# Designing a minibinder against a Bryopsida cysteine proteinase inhibitor

Our target was a cysteine proteinase inhibitor from the alga Bryopsida, possibly a single domain of the protein. The site comprised its N-terminal stretch, a strand and turn, a nearby helix and a glycine-rich loop. All the structures and binding effects we will discuss were computed, and none was measured.

The target sequence: MLGGKKEVDVQDTNSLEIDELANFAVSEHNNRQNSLEKMNLSKVISCHKQVVSGLMYHFVLEVEQGSQPKQYEAKVWVKPGGASKKLEEFKPKDA

Our starting binder, with 64 residues and two helices: GRSIRERRREARNQYREIMDLLYQEFLDAFRDTSSEAARRTARREYRRKARENRREFERELRAA

Modelled complex:
Amino acid sequence: MLGGKKEVDVQDTNSLEIDELANFAVSEHNNRQNSLEKMNLSKVISCHKQVVSGLMYHFVLEVEQGSQPKQYEAKVWVKPGGASKKLEEFKPKDA
Amino acid sequence: GRSIRERRREARNQYREIMDLLYQEFLDAFRDTSSEAARRTARREYRRKARENRREFERELRAA
Repeated sequence: MLGGKKEVDVQDTNSLEIDELANFAVSEHNNRQNSLEKMNLSKVISCHKQVVSGLMYHFVLEVEQGSQPKQYEAKVWVKPGGASKKLEEFKPKDA
Repeated sequence: GRSIRERRREARNQYREIMDLLYQEFLDAFRDTSSEAARRTARREYRRKARENRREFERELRAA
């Protein structure tokens, strides 16, 4: 099945939703790690939406950890109804 | 902490967005091919996903 991913304009009127989901991803990742240096969201590089059961948001994020910028890929699942969400993936972006 | 009205509004907003995305996916798939089999597949997938997401939406409205 080829469920297309649709790019989200991160500068549009829905930027608060996108920022909330990106911050959720970083916060969830921090909570799962016992690192002395917490990751802080710097900006959303890109976001794509994919229809699943609900919506899957595919992020490329720029974060700061130990005063160094890093890029990560994240997947956030917003379940049907829009009220519940889960972090499905959070990994370094290659290259 | 969300009210019933707020939960229903969120569900309706998400459903509208999902249906818009599905339609755009269908149009993109339909336009990008001259293959009748690929077009039939695109239409079938659109209908399936639309039906499944409508059921989820109706379920969310009843639960609210």

The binder's first helix laid Ile18, Leu21 and Leu22 against target Val51, while its Ala11 and Gln14 hydrogen-bonded to the backbone of the loop around target Gly81. From the second helix, Glu56 and Glu60 rested on target Pro80. This was our first lead, and each design was made from the current lead and compared with it. Mutations always refer to the binder.

## Glu45Phe and Glu60Asp

This design underperformed in silico. Phe45 reached target Leu2 and Gly3, where the glutamate had only brushed Met1. Asp60 stayed against target Pro80 and Gly81 and added a hydrogen bond to the Gly81 backbone. These gains leave the decline unexplained.

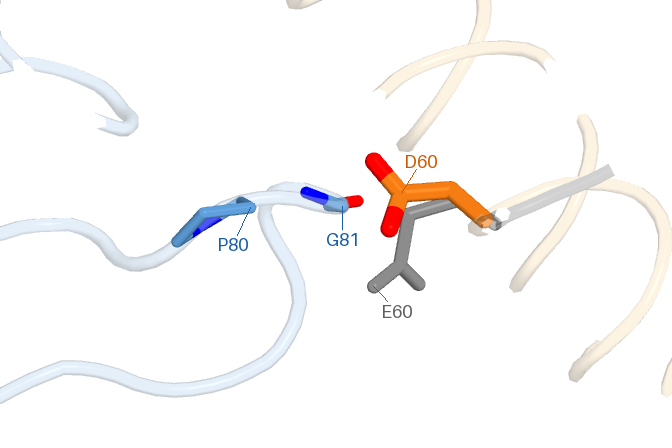
Glu60Asp beside target Pro80 and Gly81, with the old side chain gray, the new one orange and target residues blue. Throughout, dashed lines are the polar contacts of just the one model drawn; the description keeps to bonds found in a majority of the models.

## Leu22Phe and Glu25Met

Predicted affinity fell sharply, and the model could not place the binder reliably. Leu22 had rested on target Val51, and Glu25 on target Gly4. A rigid ring may crowd Val51, although we cannot separate the two mutations.

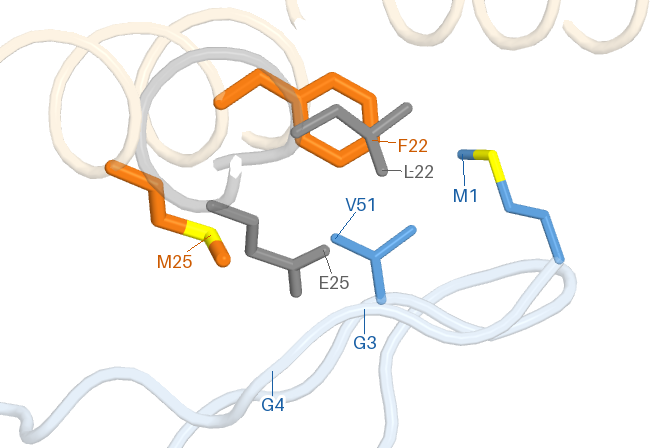
Leu22Phe and Glu25Met with target Met1, Gly3, Gly4 and Val51.

## Glu17Gln and Ala37Arg

Predicted binding was essentially unchanged. Binder Glu17 had formed a salt bridge with target Lys49 while sitting close to the like charge of target Glu17. The neutral glutamine hydrogen-bonded to both and stayed against target Leu55, so lost attraction may have balanced relieved repulsion. Position 37 made no lasting contact either way.

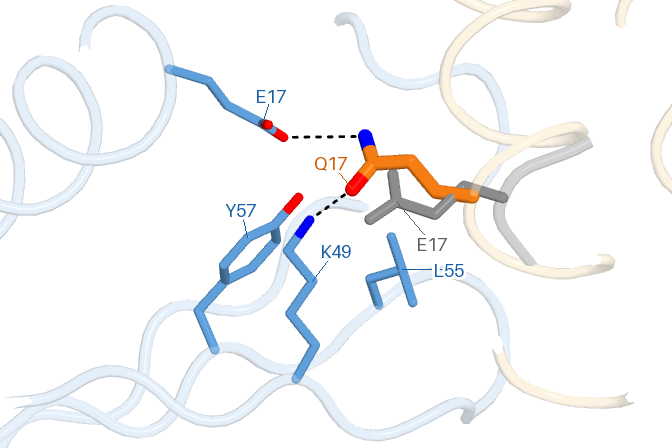
Glu17Gln with target Glu17, Lys49, Leu55 and Tyr57.

## Leu21Asp and Glu56Met

The calculation strongly disfavored this pair and found no dependable pose. Leu21 had nestled among target Val51, Lys6 and Lys49, and Glu56 had touched target Pro80. Lysines have long hydrocarbon stems that suit a leucine, so a short, charged aspartate probably fitted poorly despite their positive tips.

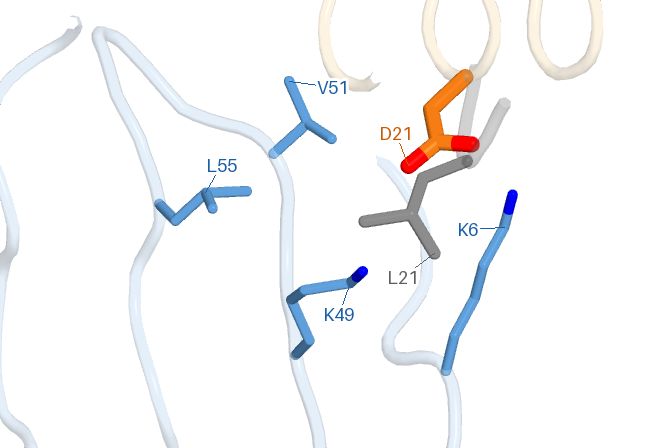
Leu21Asp with target Lys6, Lys49, Val51 and Leu55.

## Gln24Leu and Arg48His

These mutations left predicted affinity about level. Position 24 only grazed target Lys6 as either residue, and position 48 had no persistent partner, so the interface had little to gain or lose.

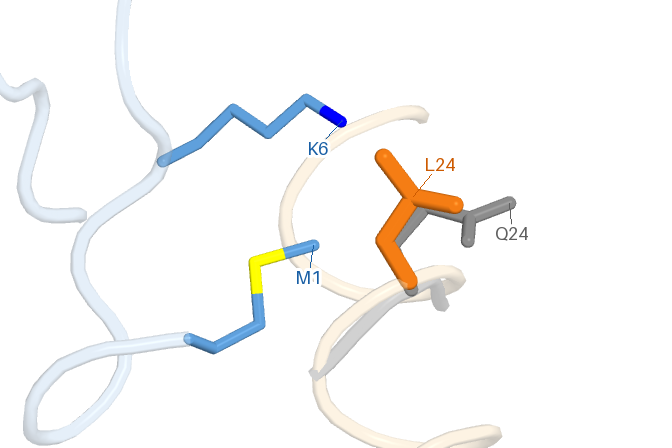
Gln24Leu near target Met1 and Lys6.

## Glu45Tyr and Glu60Lys

This design was less likely to bind, by the model. Tyr45 traded a faint touch on target Met1 for packing against Leu2, and Lys60 kept the glutamate's contacts with target Pro80 and Gly81. Again, the contacts offered no clear cause.

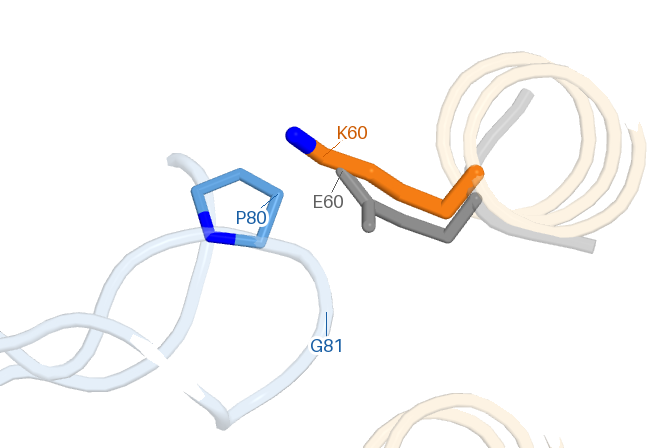
Glu60Lys beside target Pro80 and Gly81.

## Glu10Gln and Glu17Arg

Predicted affinity fell. Gln10 remained at the fringe, near target Gly81. Arg17 reversed the charge pairing, bridging to target Glu17 but now facing the positive Lys49, and it left Leu55. Binder Gln14 also lost its hydrogen bonds to the backbone of target Lys79, Gly81 and Gly82, which may have been the greater cost.

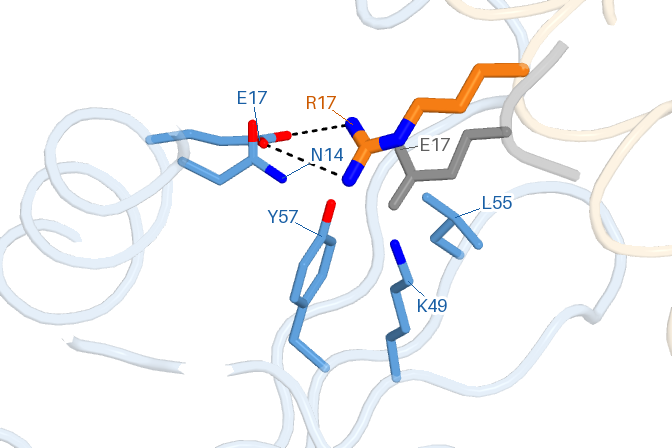
Glu17Arg with target Asn14, Glu17, Lys49, Leu55 and Tyr57.

## Arg2Leu and Glu25Leu

This design outperformed the current lead in silico. Binder Leu2 settled against target Ala83, where the arginine had found no regular partner. Leu25 exchanged packing on target Gly4 for light contact with target Leu2, Gly4, Lys5 and Lys6. Elsewhere, binder Glu17 gained a hydrogen bond to target Tyr57, and binder Glu45 met target Leu2.

Nonpolar side chains at the edges plausibly helped, since they are cheaper to strip of water than charged ones, but neither leucine was tested alone. Both were carried forward in the new lead.

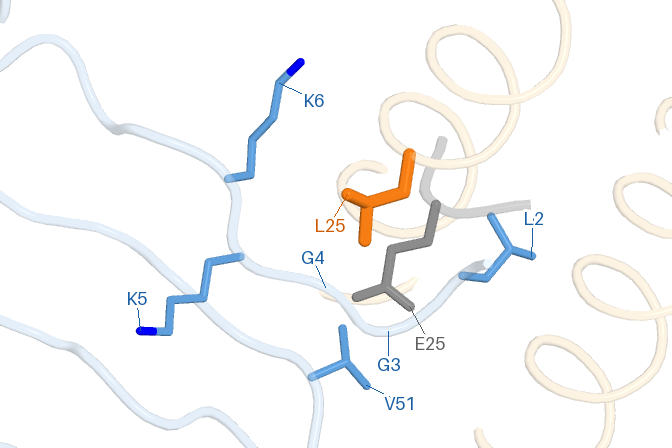
Glu25Leu with target Leu2, Gly3, Gly4, Lys5, Lys6 and Val51.

## Gln14Ser and Phe26Met

The pair was predicted to weaken binding greatly. Gln14 had hydrogen-bonded to the backbone of target Lys79, Gly81 and Gly82. In the variant the binder shifted, leaving Ser14 just brushing target Gln50, and position 26 lost its slight contact with target Leu2. Serine was probably too short to hold the loop.

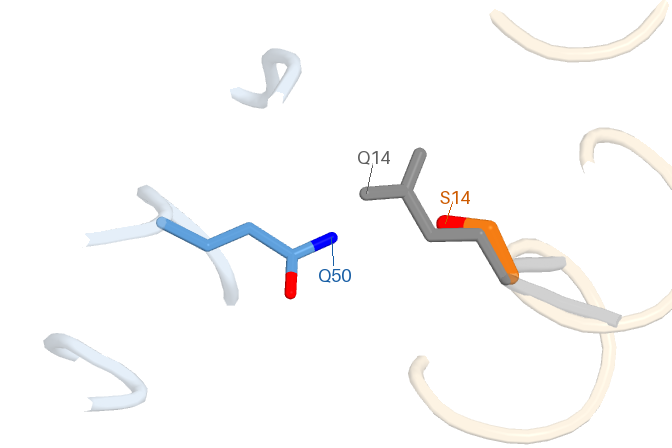
Gln14Ser near target Gln50, with the old binder superimposed on the new pose.

## Ala11Ser and Leu22Val

Here predicted affinity dropped steeply. Ala11 had made a backbone-to-backbone hydrogen bond with target Gly81; Ser11 still bonded to that backbone and lay against it. Val22, like the leucine, touched target Val51. The contacts hardly explain the drop, though both replacements favor helices less than the originals.

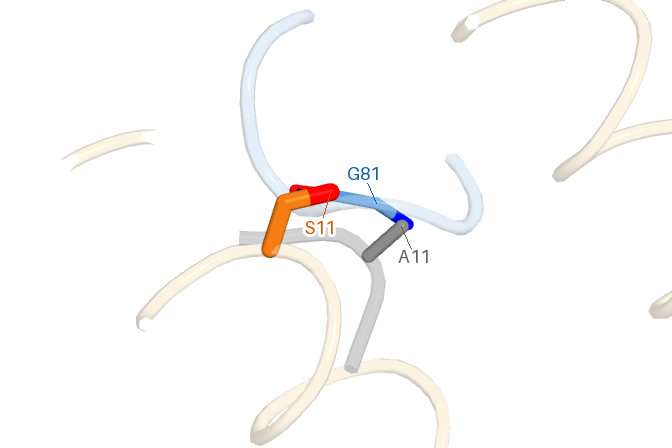
Ala11Ser beside target Gly81.

## Glu17Asn and Asp28Tyr

The model judged this design far less likely to bind and gave it no trustworthy pose. Binder Glu17 had engaged target Lys49, Leu55 and Tyr57, and Asp28 had paired with target Lys6. Both salt bridges were removed at once. Because glutamine had been tolerated at 17, asparagine's shorter reach or the loss of Asp28 seemed likelier causes than the lost charge at 17.

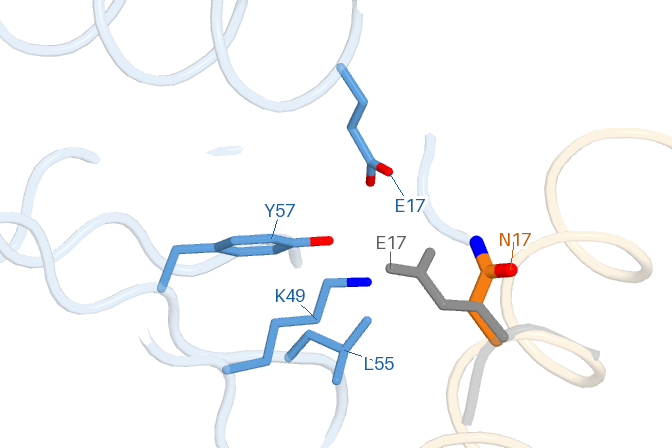
Glu17Asn with target Glu17, Lys49, Leu55 and Tyr57, the variant superimposed on the lead's pose.

## Glu45Trp and Glu56Ile

The calculation had no real preference between this design and the current lead. Trp45 gave up the contact with target Leu2, while Ile56 kept target Pro80 and added Ser53. Either the changes offset each other or neither mattered much, and the lead stayed.

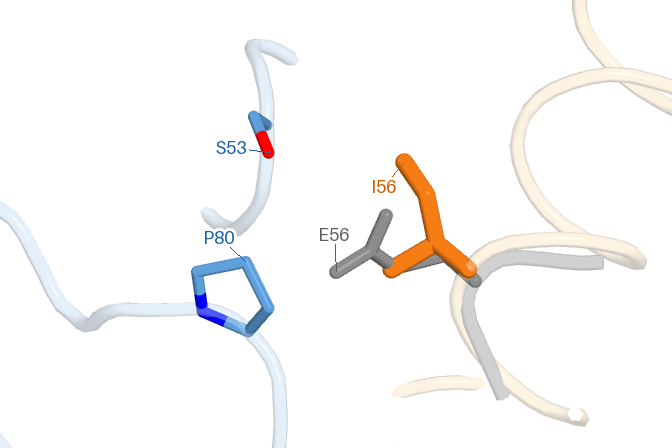
Glu56Ile with target Ser53 and Pro80.

## Phe26Ile and Tyr46Asp

This design underperformed badly in silico, with no reliable placement. Both aromatic residues had only skimmed target Leu2, too little to explain the result. They may instead have supported the packing between the binder's own helices.

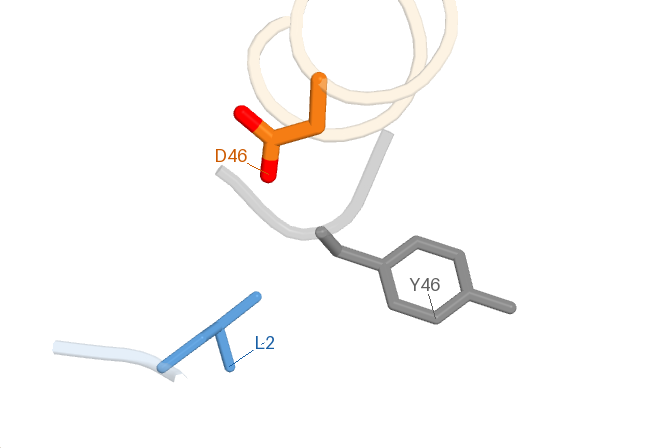
Tyr46Asp near target Leu2, the variant superimposed on the lead's pose.

## Ala11Asn and Ile18Ala

Predicted binding weakened greatly. Asn11 touched target Gly81 but lost the backbone hydrogen bond. Ile18 had covered target Val51, Gly54 and Leu55, whereas alanine reached only Leu55. Binder Gln14 also let go of target Lys79, and binder Glu17 of Tyr57. Shrinking a central hydrophobic residue may have loosened its neighbors, though Asn11 could share the blame.

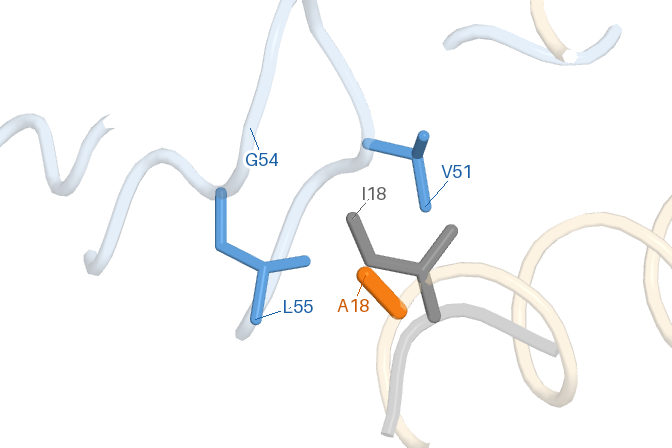
Ile18Ala with target Val51, Gly54 and Leu55.

## Glu10Arg and Glu56Tyr

In silico, this design roughly matched the current lead. Arg10 lay against target Ala83, where glutamate had grazed Gly81 and Gly82, and Tyr56 swapped target Pro80 for Ser53. Both positions seemed accommodating, but neither mutation was kept.

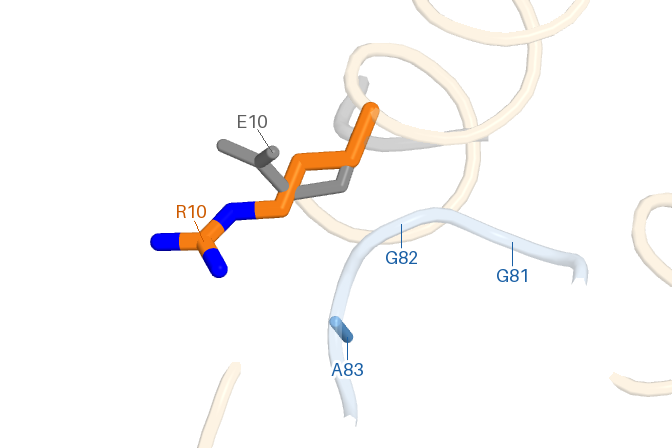
Glu10Arg with target Gly81, Gly82 and Ala83.

## Glu17Trp and Glu60Ser

These mutations were heavily disfavored by the calculation. Trp17 leaned on target Glu17 and abandoned Lys49, Leu55 and Tyr57. Ser60 hydrogen-bonded to the backbone of target Gly81 but no longer packed against it or Pro80. A bulky ring probably suited the charged surroundings of position 17 poorly, and the lost loop packing may have added to the cost.

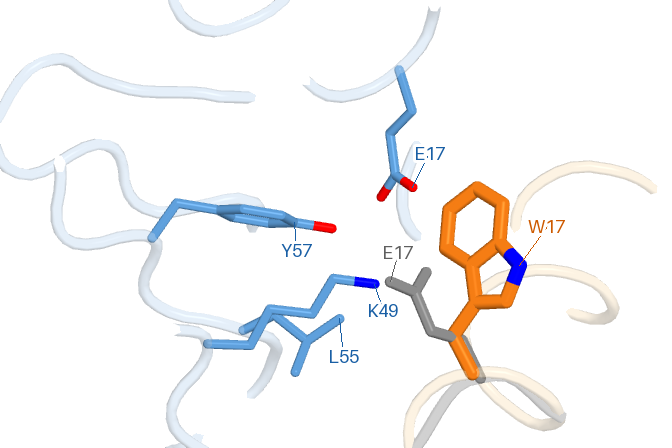
Glu17Trp with target Glu17, Lys49, Leu55 and Tyr57.

## Gln14Glu and Leu22Lys

Predicted affinity plunged, and no convincing pose emerged. Glutamate matches glutamine in size but cannot donate hydrogen bonds to backbone carbonyls, as Gln14 probably did in the target's Lys79 to Gly82 loop. Lys22 put a charge where leucine had covered target Val51. Either could have been enough.

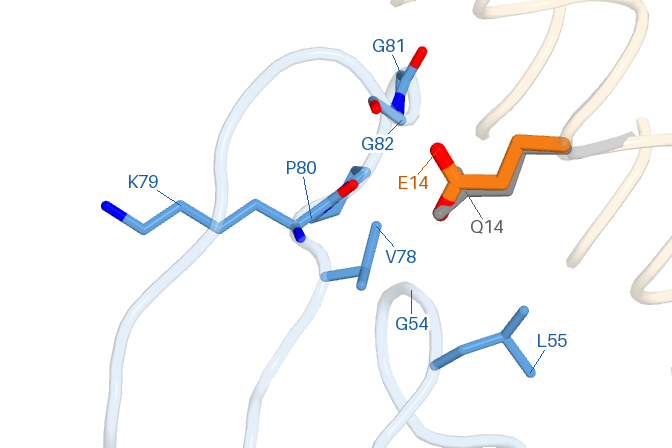
Gln14Glu with target Gly54, Leu55 and Val78 through Gly82, the variant superimposed on the lead's pose.

## Ala11Phe and Glu60Lys

This design was much less likely to bind, according to the model. Phe11 touched target Gly81 without alanine's backbone hydrogen bond, and Lys60 kept target Pro80 but lost Gly81. Lys60 had appeared in a milder decline earlier, which suggests, without proving, that the large ring hindered a close approach to the loop.

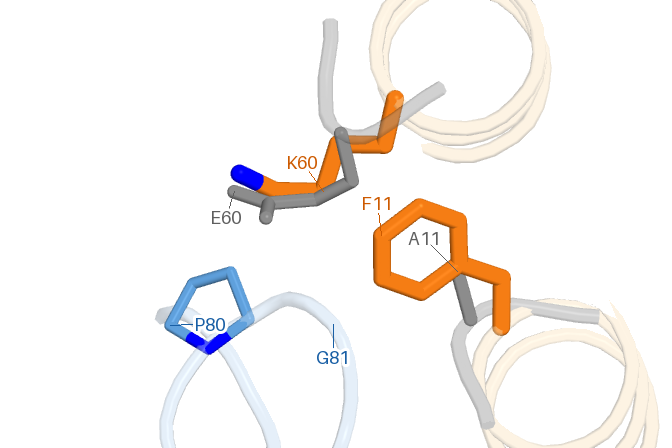
Ala11Phe and Glu60Lys with target Pro80 and Gly81.

## Glu10Leu and Glu17Gln

This pair was predicted to strengthen binding. Leu10 packed against target Gly82 and Ala83, where glutamate had scarcely reached the loop. Gln17 gave up the salt bridge and the bond to target Tyr57, but hydrogen-bonded to target Glu17 and Lys49 and stayed on Leu55. Binder Leu21 also gained contact with target Gln50.

Gln17 had made little difference earlier, so Leu10 may have supplied the gain, although that comparison involved a different lead and partner mutation. Both mutations were kept.

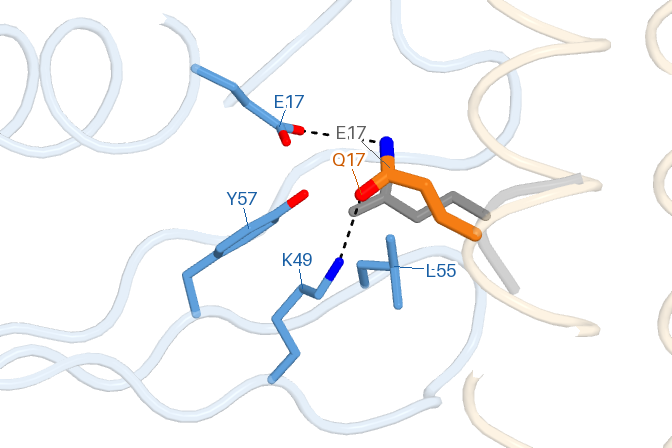
Glu17Gln with target Glu17, Lys49, Leu55 and Tyr57.

## What this target wants from a binder

That last design was the best overall, carrying Arg2Leu, Glu10Leu, Glu17Gln and Glu25Leu. It far outperformed the starting binder in silico, and its interface was modelled with confidence.

The final sequence: GLSIRERRRLARNQYRQIMDLLYQLFLDAFRDTSSEAARRTARREYRRKARENRREFERELRAA

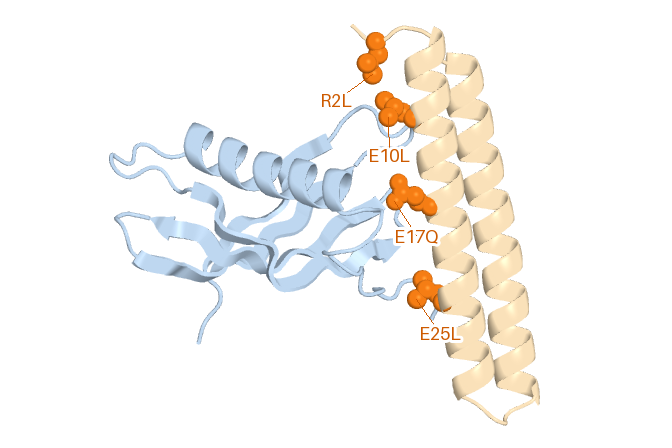
The final complex, with the target pale blue, the binder pale orange and side chains that differ from the start as orange spheres.

Because mutations came in pairs, the lessons for single positions are inferences. The predictions favor a hydrophobic center of binder Ile18, Leu21 and Leu22 around target Val51. At the glycine-rich loop, they favor a small Ala11 that allows the backbones to meet, and a Gln14 that hydrogen-bonds to the backbone of target Val78, Lys79, Gly81 and Gly82.

Between target Glu17 and Lys49, they favor a mid-length polar residue at binder position 17, with glutamine able to bond to both. At the edges, they favor leucine at binder position 10, against target Gly82 and Ala83, and at 25, against target Leu2 and Gly4. Binder Leu2 came with a predicted gain but was not among the final contacts. Binder Asp28, paired with target Lys6, and Glu60, on target Pro80 and Gly81, appear worth keeping, while positions 24, 37, 48 and 56 seem more forgiving.

The calculations disfavored designs that charged or resized the hydrophobic center, enlarged Ala11, replaced Gln14, put arginine, asparagine or tryptophan at 17, or removed the binder's Phe26 and Tyr46. Aromatic residues at 45 brought no predicted benefit, even when they reached the target.